# Fitting a nanobody to a helical face of Apoptosis inhibitor 5

This site on Apoptosis inhibitor 5 mixes aromatic and aliphatic side chains with acids and bases on a surface of helices. A binder must cover the greasy parts without leaving nearby polar groups short of partners.

Target sequence: MPTVEELYRNYGILADATEQVGQHKDAYQVILDGVKGGTKEKRLAAQFIPKFFKHFPELADSAINAQLDLCEDEDVSVSL

Starting nanobody: EVQLVESGGGLVQAGGSLRLSCVASGIGANLDQLAWYRQPPGNERDWVATIDDDDTYYADSVKGRFTVSRDNAKNTLYLQMNSLEPEDTATYYCWDILEDIWGQGTLVTVSS

Predicted starting complex, target first:
Amino acid sequence: MPTVEELYRNYGILADATEQVGQHKDAYQVILDGVKGGTKEKRLAAQFIPKFFKHFPELADSAINAQLDLCEDEDVSVSL
Amino acid sequence: EVQLVESGGGLVQAGGSLRLSCVASGIGANLDQLAWYRQPPGNERDWVATIDDDDTYYADSVKGRFTVSRDNAKNTLYLQMNSLEPEDTATYYCWDILEDIWGQGTLVTVSS
């Protein structure tokens, strides 16, 4: 289960990758797993998942399901 | 558009201290969710610290040595770096997470 620290670290990997974002599927998966965390991890996941969604078509269903799970959380607002 | 400008980097002896500044300006600029990242020479950018509303978070490698703070009146984020080690040598970047904006970076060199 990723921590806030792991979410910031892995988001930074994606943000630093530029044209090579799609090569970092493991970093995006860590971000998706943030939906299983506490309130703060869920808020970060909601912010981070949409930013790189288009680069990971093989994870699209997982990303959509993760965002839907966040929509049911009272402490998190999700927009897709 | 939001702009971030880092300053305060320089050469310091191991065990020394520096304080970095990041001034945020432009329409929409705020200090609600800002982070410090660093890029050691020849390496990828690593997360250092984040201020997220009233919460602060630190990478394990800097916990207890670095402190992030802000001054909203000056739109400035600070990184106080104490007990510096040669491994802290890097270009330090301020990052606005919501706007996805990075500053230009400020170089910190820690000599042994």

Numbering runs sequentially along each chain, without an antibody scheme. All structures, and all judgments of whether an edit helps, harms or preserves binding, come from computation rather than measurement.

At the start, nanobody Q33, Y37, W47, T50, D52 and I97 surround target Y8. Nanobody R45 and D55 form salt bridges with target D16 and K40, while nanobody W95 rests on target Y11 and A15. Each round edits the working design, the best nanobody so far.

## Round 1

Problem: What does T50N + D55N do in CDR2?

Solution: The design is far less likely to bind, by the model, and is dropped. T50 had packed against target Y8, and D55 had paired with target K40. The edited nanobody cannot be placed reliably, so its contacts are unknown. Asparagine removes a methyl group at one position and a charge at the other; either loss could matter.

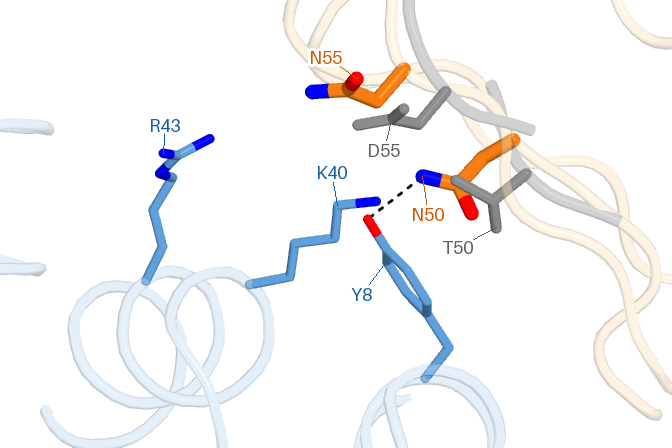
T50N + D55N near target Y8, K40 and R43, with old side chains gray, new ones orange and target residues blue. Here and below, any dashes link polar atoms that lie close in one sampled model; some don't hold up in repeat predictions, and the text doesn't count them.

## Round 2

Problem: How does Y58V + L98V, spanning CDR2 and CDR3, fare?

Solution: It ranks about level and is not kept. Y58 only grazed target E5, and valine makes no lasting contact. L98's backbone hydrogen bond to target K51 gives way to faint contact with Q47 and K51. Nanobody D52 also loses its bond to target Y8, among other shifts, at no evident net cost.

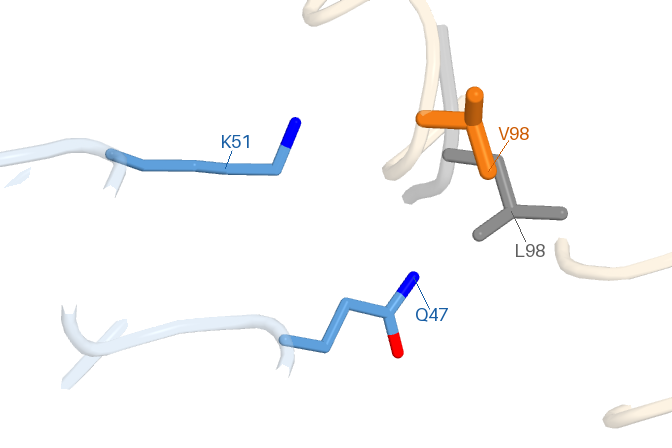
L98V beside target Q47 and K51.

## Round 3

Problem: What follows from D100G in CDR3?

Solution: The modelled interface is essentially unchanged, and D100 stays. The aspartate only brushed target K51, and glycine has no stable contact, so there was probably little to lose.

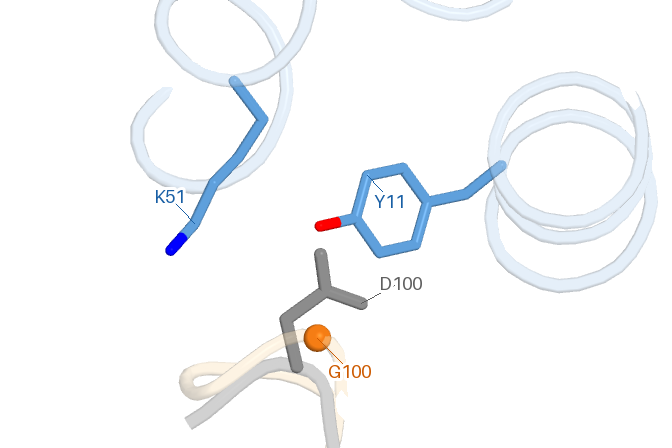
D100G near target Y11 and K51.

## Round 4

Problem: How does the calculation judge Q33T + I97Y?

Solution: The pair is disfavored and set aside. In CDR1, the shorter threonine loses Q33's hydrogen bonds to target Y8 and Q47. In CDR3, tyrosine keeps I97's packing on target Y8 and F48, adding packing and a backbone hydrogen bond with Y11. The lost polar bonds may outweigh these gains, but the pair cannot separate the effects.

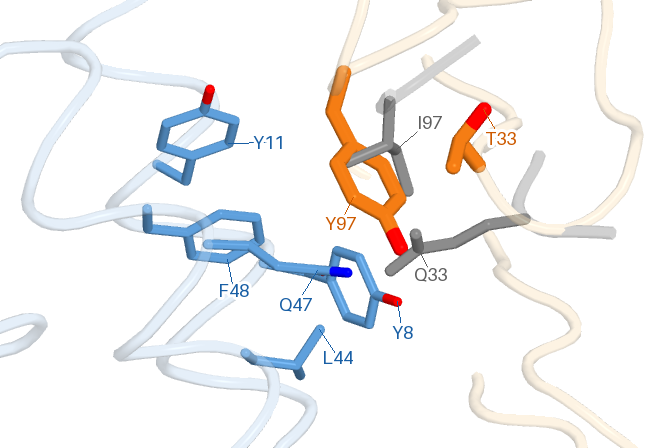
Q33T + I97Y among target Y8, Y11, L44, Q47 and F48.

## Round 5

Problem: What is the effect of Y58F in CDR2?

Solution: The ranking holds steady, and Y58 remains. Either ring merely skims target E5, so the hydroxyl appears to contribute little.

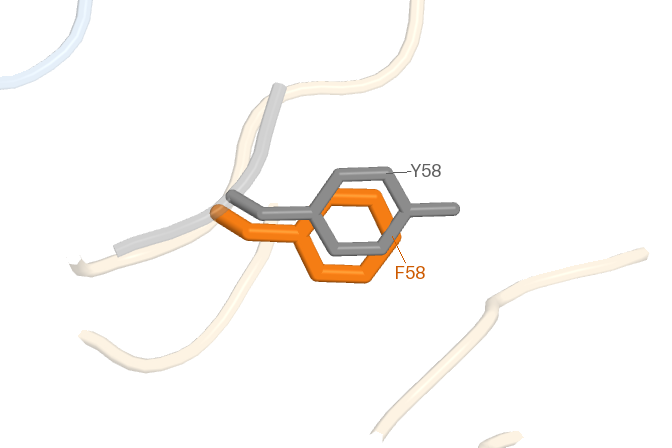
Y58F, with no target residue near enough to draw.

## Round 6

Problem: Where does D52L + Y57V in CDR2 rank?

Solution: It ranks lower and is discarded. Leucine trades D52's hydrogen bond to target Y8 for packing on V4, K40 and L44, while valine hardly reaches target V4, which Y57 covered. Nanobody Q33 loses its hydrogen bonds too. New salt bridges to target R9 and R43 apparently do not compensate.

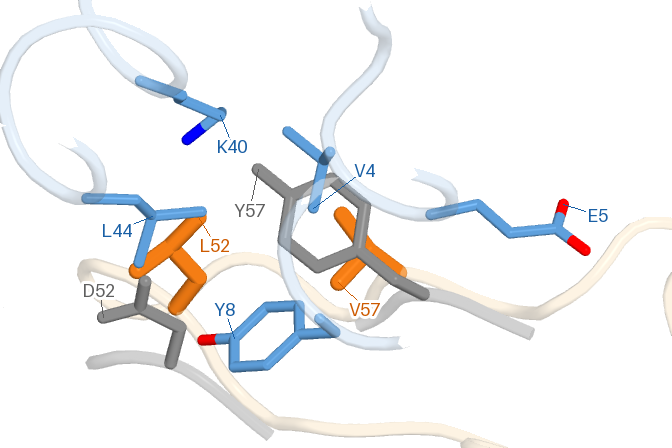
D52L + Y57V near target V4, E5, Y8, K40 and L44.

## Round 7

Problem: What happens with D52G alone?

Solution: The modelled interface deteriorates, so D52 stays. Glycine gives up the hydrogen bond to target Y8, although nanobody D46 gains a salt bridge to target R9. That hydrogen bond vanished harmlessly in round 2, so contacts alone do not explain the decline. Aspartate may also help shape CDR2.

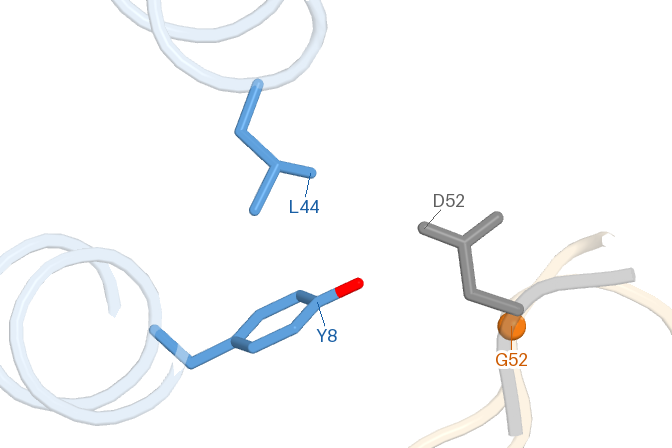
D52G near target Y8 and L44.

## Round 8

Problem: What does Q33V do in CDR1?

Solution: By the model, this nanobody is less likely to bind, and it is dropped. Glutamine's amide bonded to target Y8 and Q47, whereas valine only grazes Y8. Together with the threonine of round 4, this suggests that the position needs both reach and a polar tip.

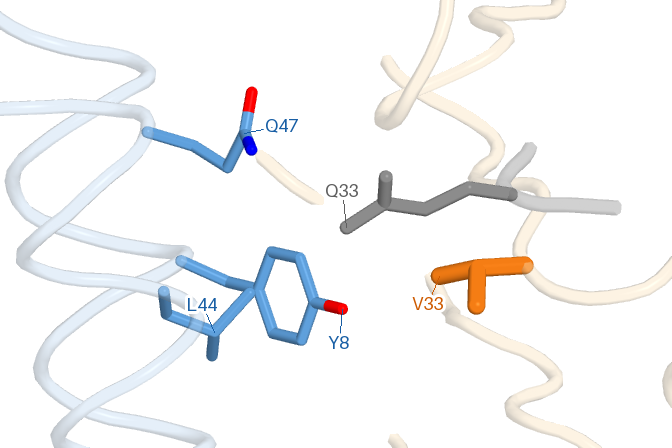
Q33V beside target Y8, L44 and Q47.

## Round 9

Problem: How does T50G + Y57R in CDR2 compare with the working design?

Solution: The calculation disfavors it, and neither edit is kept. Glycine abandons T50's packing on target Y8. Arginine still lies against target V4 but brings positive charge close to K40. The nanobody shifts, gaining bonds to target D16 and R9 while its Q33 loses both hydrogen bonds. Lost packing and repulsion are both plausible causes.

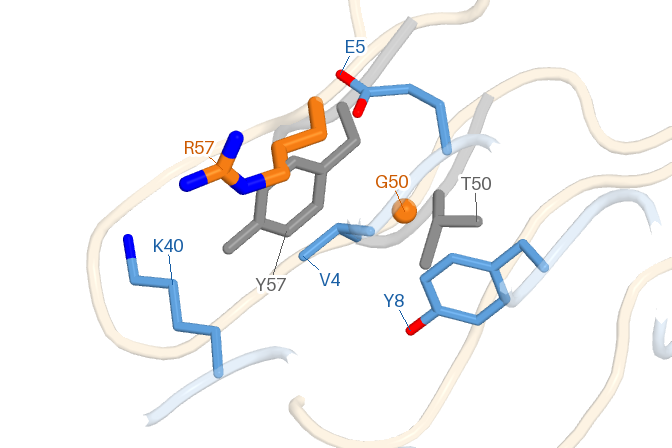
T50G + Y57R near target V4, E5, Y8 and K40.

## Round 10

Problem: What comes of L98W in CDR3?

Solution: The design is about as likely to bind, by the model, and L98 is retained. The backbone hydrogen bond to target K51 disappears, and tryptophan makes only glancing contact with Q47 and K51. Its large ring seems to find little to cover.

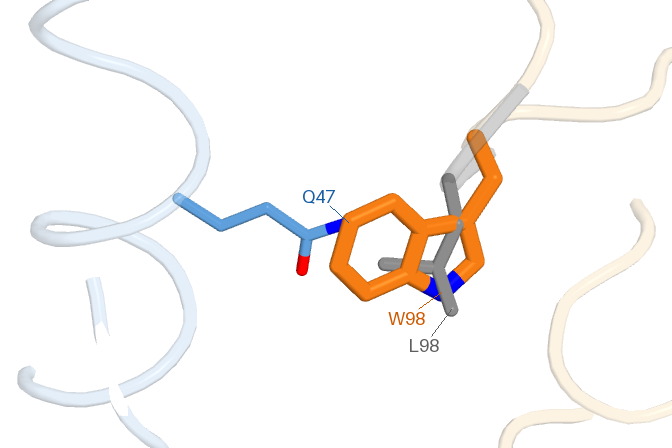
L98W beside target Q47.

## Round 11

Problem: How does I97V in CDR3 fare?

Solution: The modelled interface improves, and this becomes the working design. Isoleucine packed on target Y8 and F48; valine instead takes over L98's backbone hydrogen bond to target K51. Nanobody W95 now packs on target Y8 and F48, and nanobody Q39 bonds to target D16, while D52's bond to target Y8 lapses. Removing one carbon may let the loop settle differently.

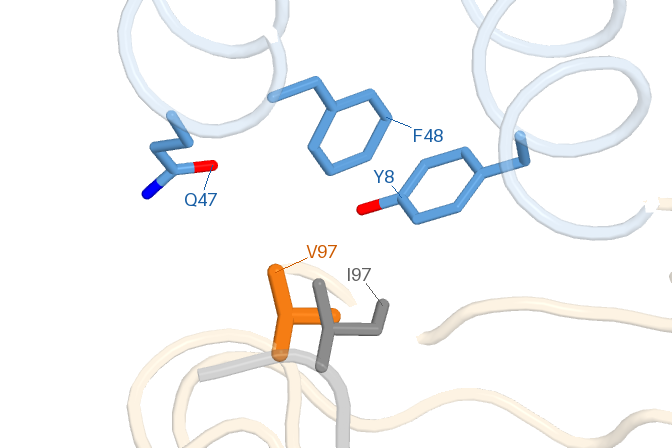
I97V near target Y8, Q47 and F48.

## Round 12

Problem: What does Y57F do in CDR2?

Solution: It ranks much the same and is not adopted. Phenylalanine keeps the packing on target V4 and also meets K40. The hydroxyl appears dispensable.

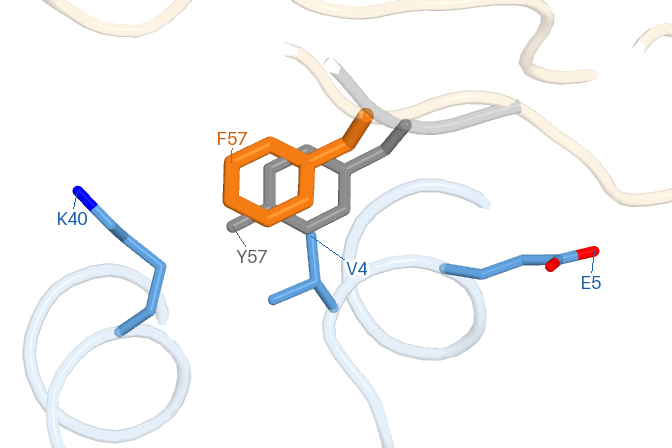
Y57F near target V4, E5 and K40.

## Round 13

Problem: How does the model respond to W95L in CDR3?

Solution: The edit is favored and joins I97V in the working design. Tryptophan lay against target Y8, Y11 and F48, while leucine packs only on Y11. Nanobody D46 gains a salt bridge to target R9 and Y57 reaches target K40, though Q39 loses its bond to target D16. The smaller side chain perhaps lets the whole nanobody seat better.

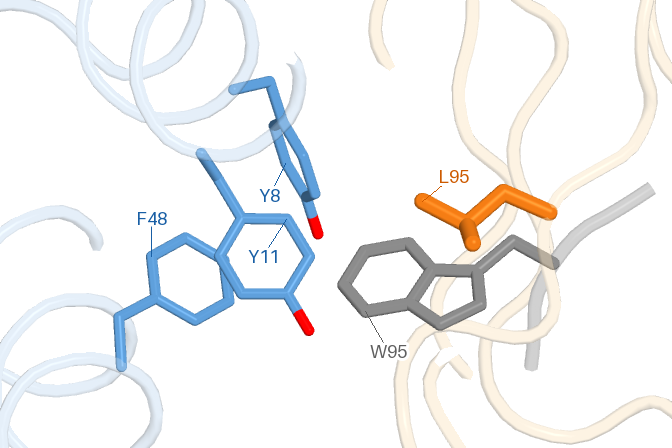
W95L beside target Y8, Y11 and F48.

## Round 14

Problem: What is the effect of L98Y in CDR3?

Solution: The calculation shows no clear preference, so leucine stays. In the working design, L98 again bonds to target K51 through its backbone, and tyrosine does likewise. With valine and tryptophan also tolerated, side-chain identity seems to matter little here.

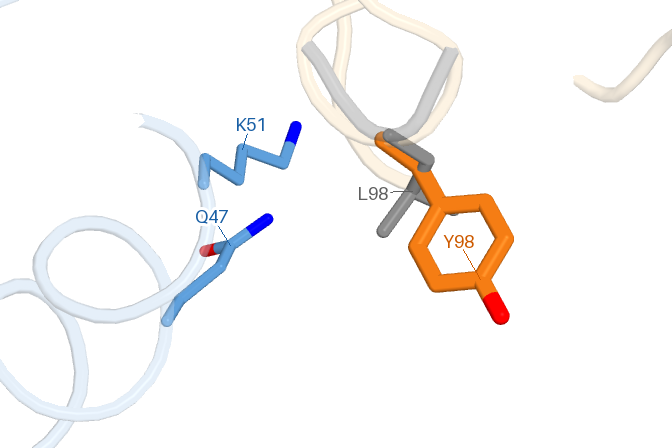
L98Y beside target Q47 and K51.

## Round 15

Problem: Where does Y57F + D100S, spanning CDR2 and CDR3, rank?

Solution: It ranks higher, and both edits enter the working design. F57 preserves the packing on target V4 and K40. D100 had by now acquired a hydrogen bond to target Y11 and a salt bridge to K51; serine only skirts Y11, A15, K51 and F52. Nanobody L98 gains packing on target Q47, and E99 gains a backbone bond to target K51 as V97 loses one. Loop rearrangement may repay the lost salt bridge, but the contacts do not settle this.

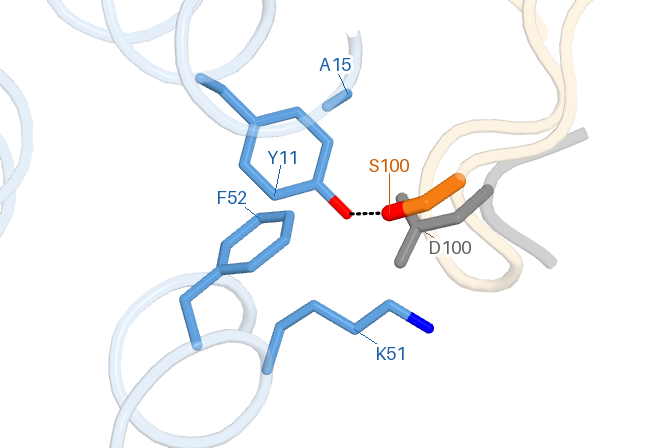
D100S near target Y11, A15, K51 and F52.

## Round 16

Problem: What happens with the reversal F57Y?

Solution: The modelled interface is about as good, and F57 remains. Both rings pack on target V4 and K40. This points to D100S as the source of the previous gain. Since glycine there made no difference in round 3, the benefit may depend on serine itself or on the intervening edits.

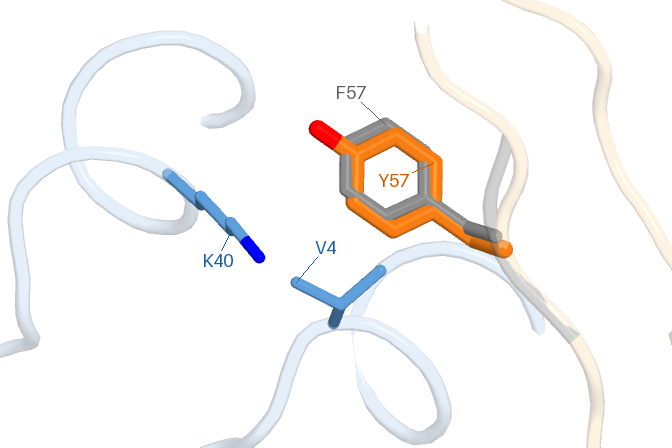
F57Y beside target V4 and K40.

## Round 17

Problem: How does T50V in CDR2 fare?

Solution: Its rank is practically unchanged, and T50 is retained. Valine has a similar branched shape and also packs on target Y8, suggesting that shape matters more than threonine's hydroxyl.

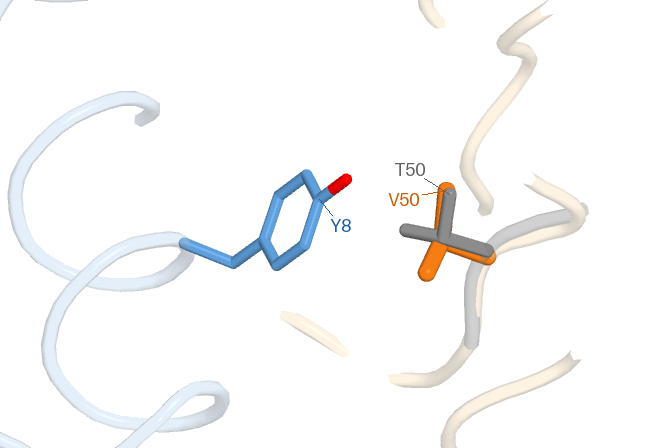
T50V beside target Y8.

## What the target wants

The best design comes from round 15 and carries Y57F + W95L + I97V + D100S. It ranks far above the start, with a confidently predicted interface.

Final nanobody: EVQLVESGGGLVQAGGSLRLSCVASGIGANLDQLAWYRQPPGNERDWVATIDDDDTFYADSVKGRFTVSRDNAKNTLYLQMNSLEPEDTATYYCLDVLESIWGQGTLVTVSS

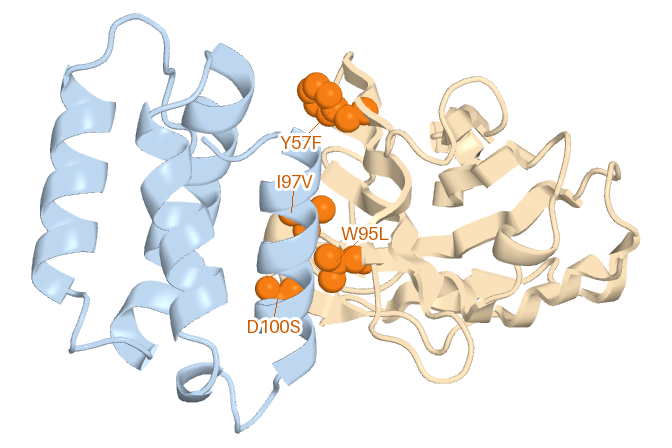
The final complex, with the target pale blue, the nanobody pale orange and side chains that differ from the start as orange spheres.

The predictions favor a well-enclosed target Y8. Nanobody Q33 supplies a long polar side chain that bonds to target Y8 and Q47, while Y37, W47 and a small branched residue at 50 pack around Y8. An aromatic ring at nanobody 57 suits target V4 and K40. Framework R45 and D46 complement target D16 and R9, and W102 covers target A15 and D16, though these framework residues were never varied.

In CDR3, the calculation prefers modest side chains: L95 against target Y11, V97 against target Y8, Y11 and F48 in the final model, and serine at 100. The loop's backbone bonds to target K51, and nanobody positions 58 and 98 tolerate the substitutions tried.

The predictions argue against shortening Q33 or replacing D52 with glycine. With less certainty, because the edits came in pairs, they discourage asparagines at 50 and 55, glycine at 50, leucine at 52, and valine or arginine at 57. Extra bulk or new contacts alone do not ensure better predicted binding.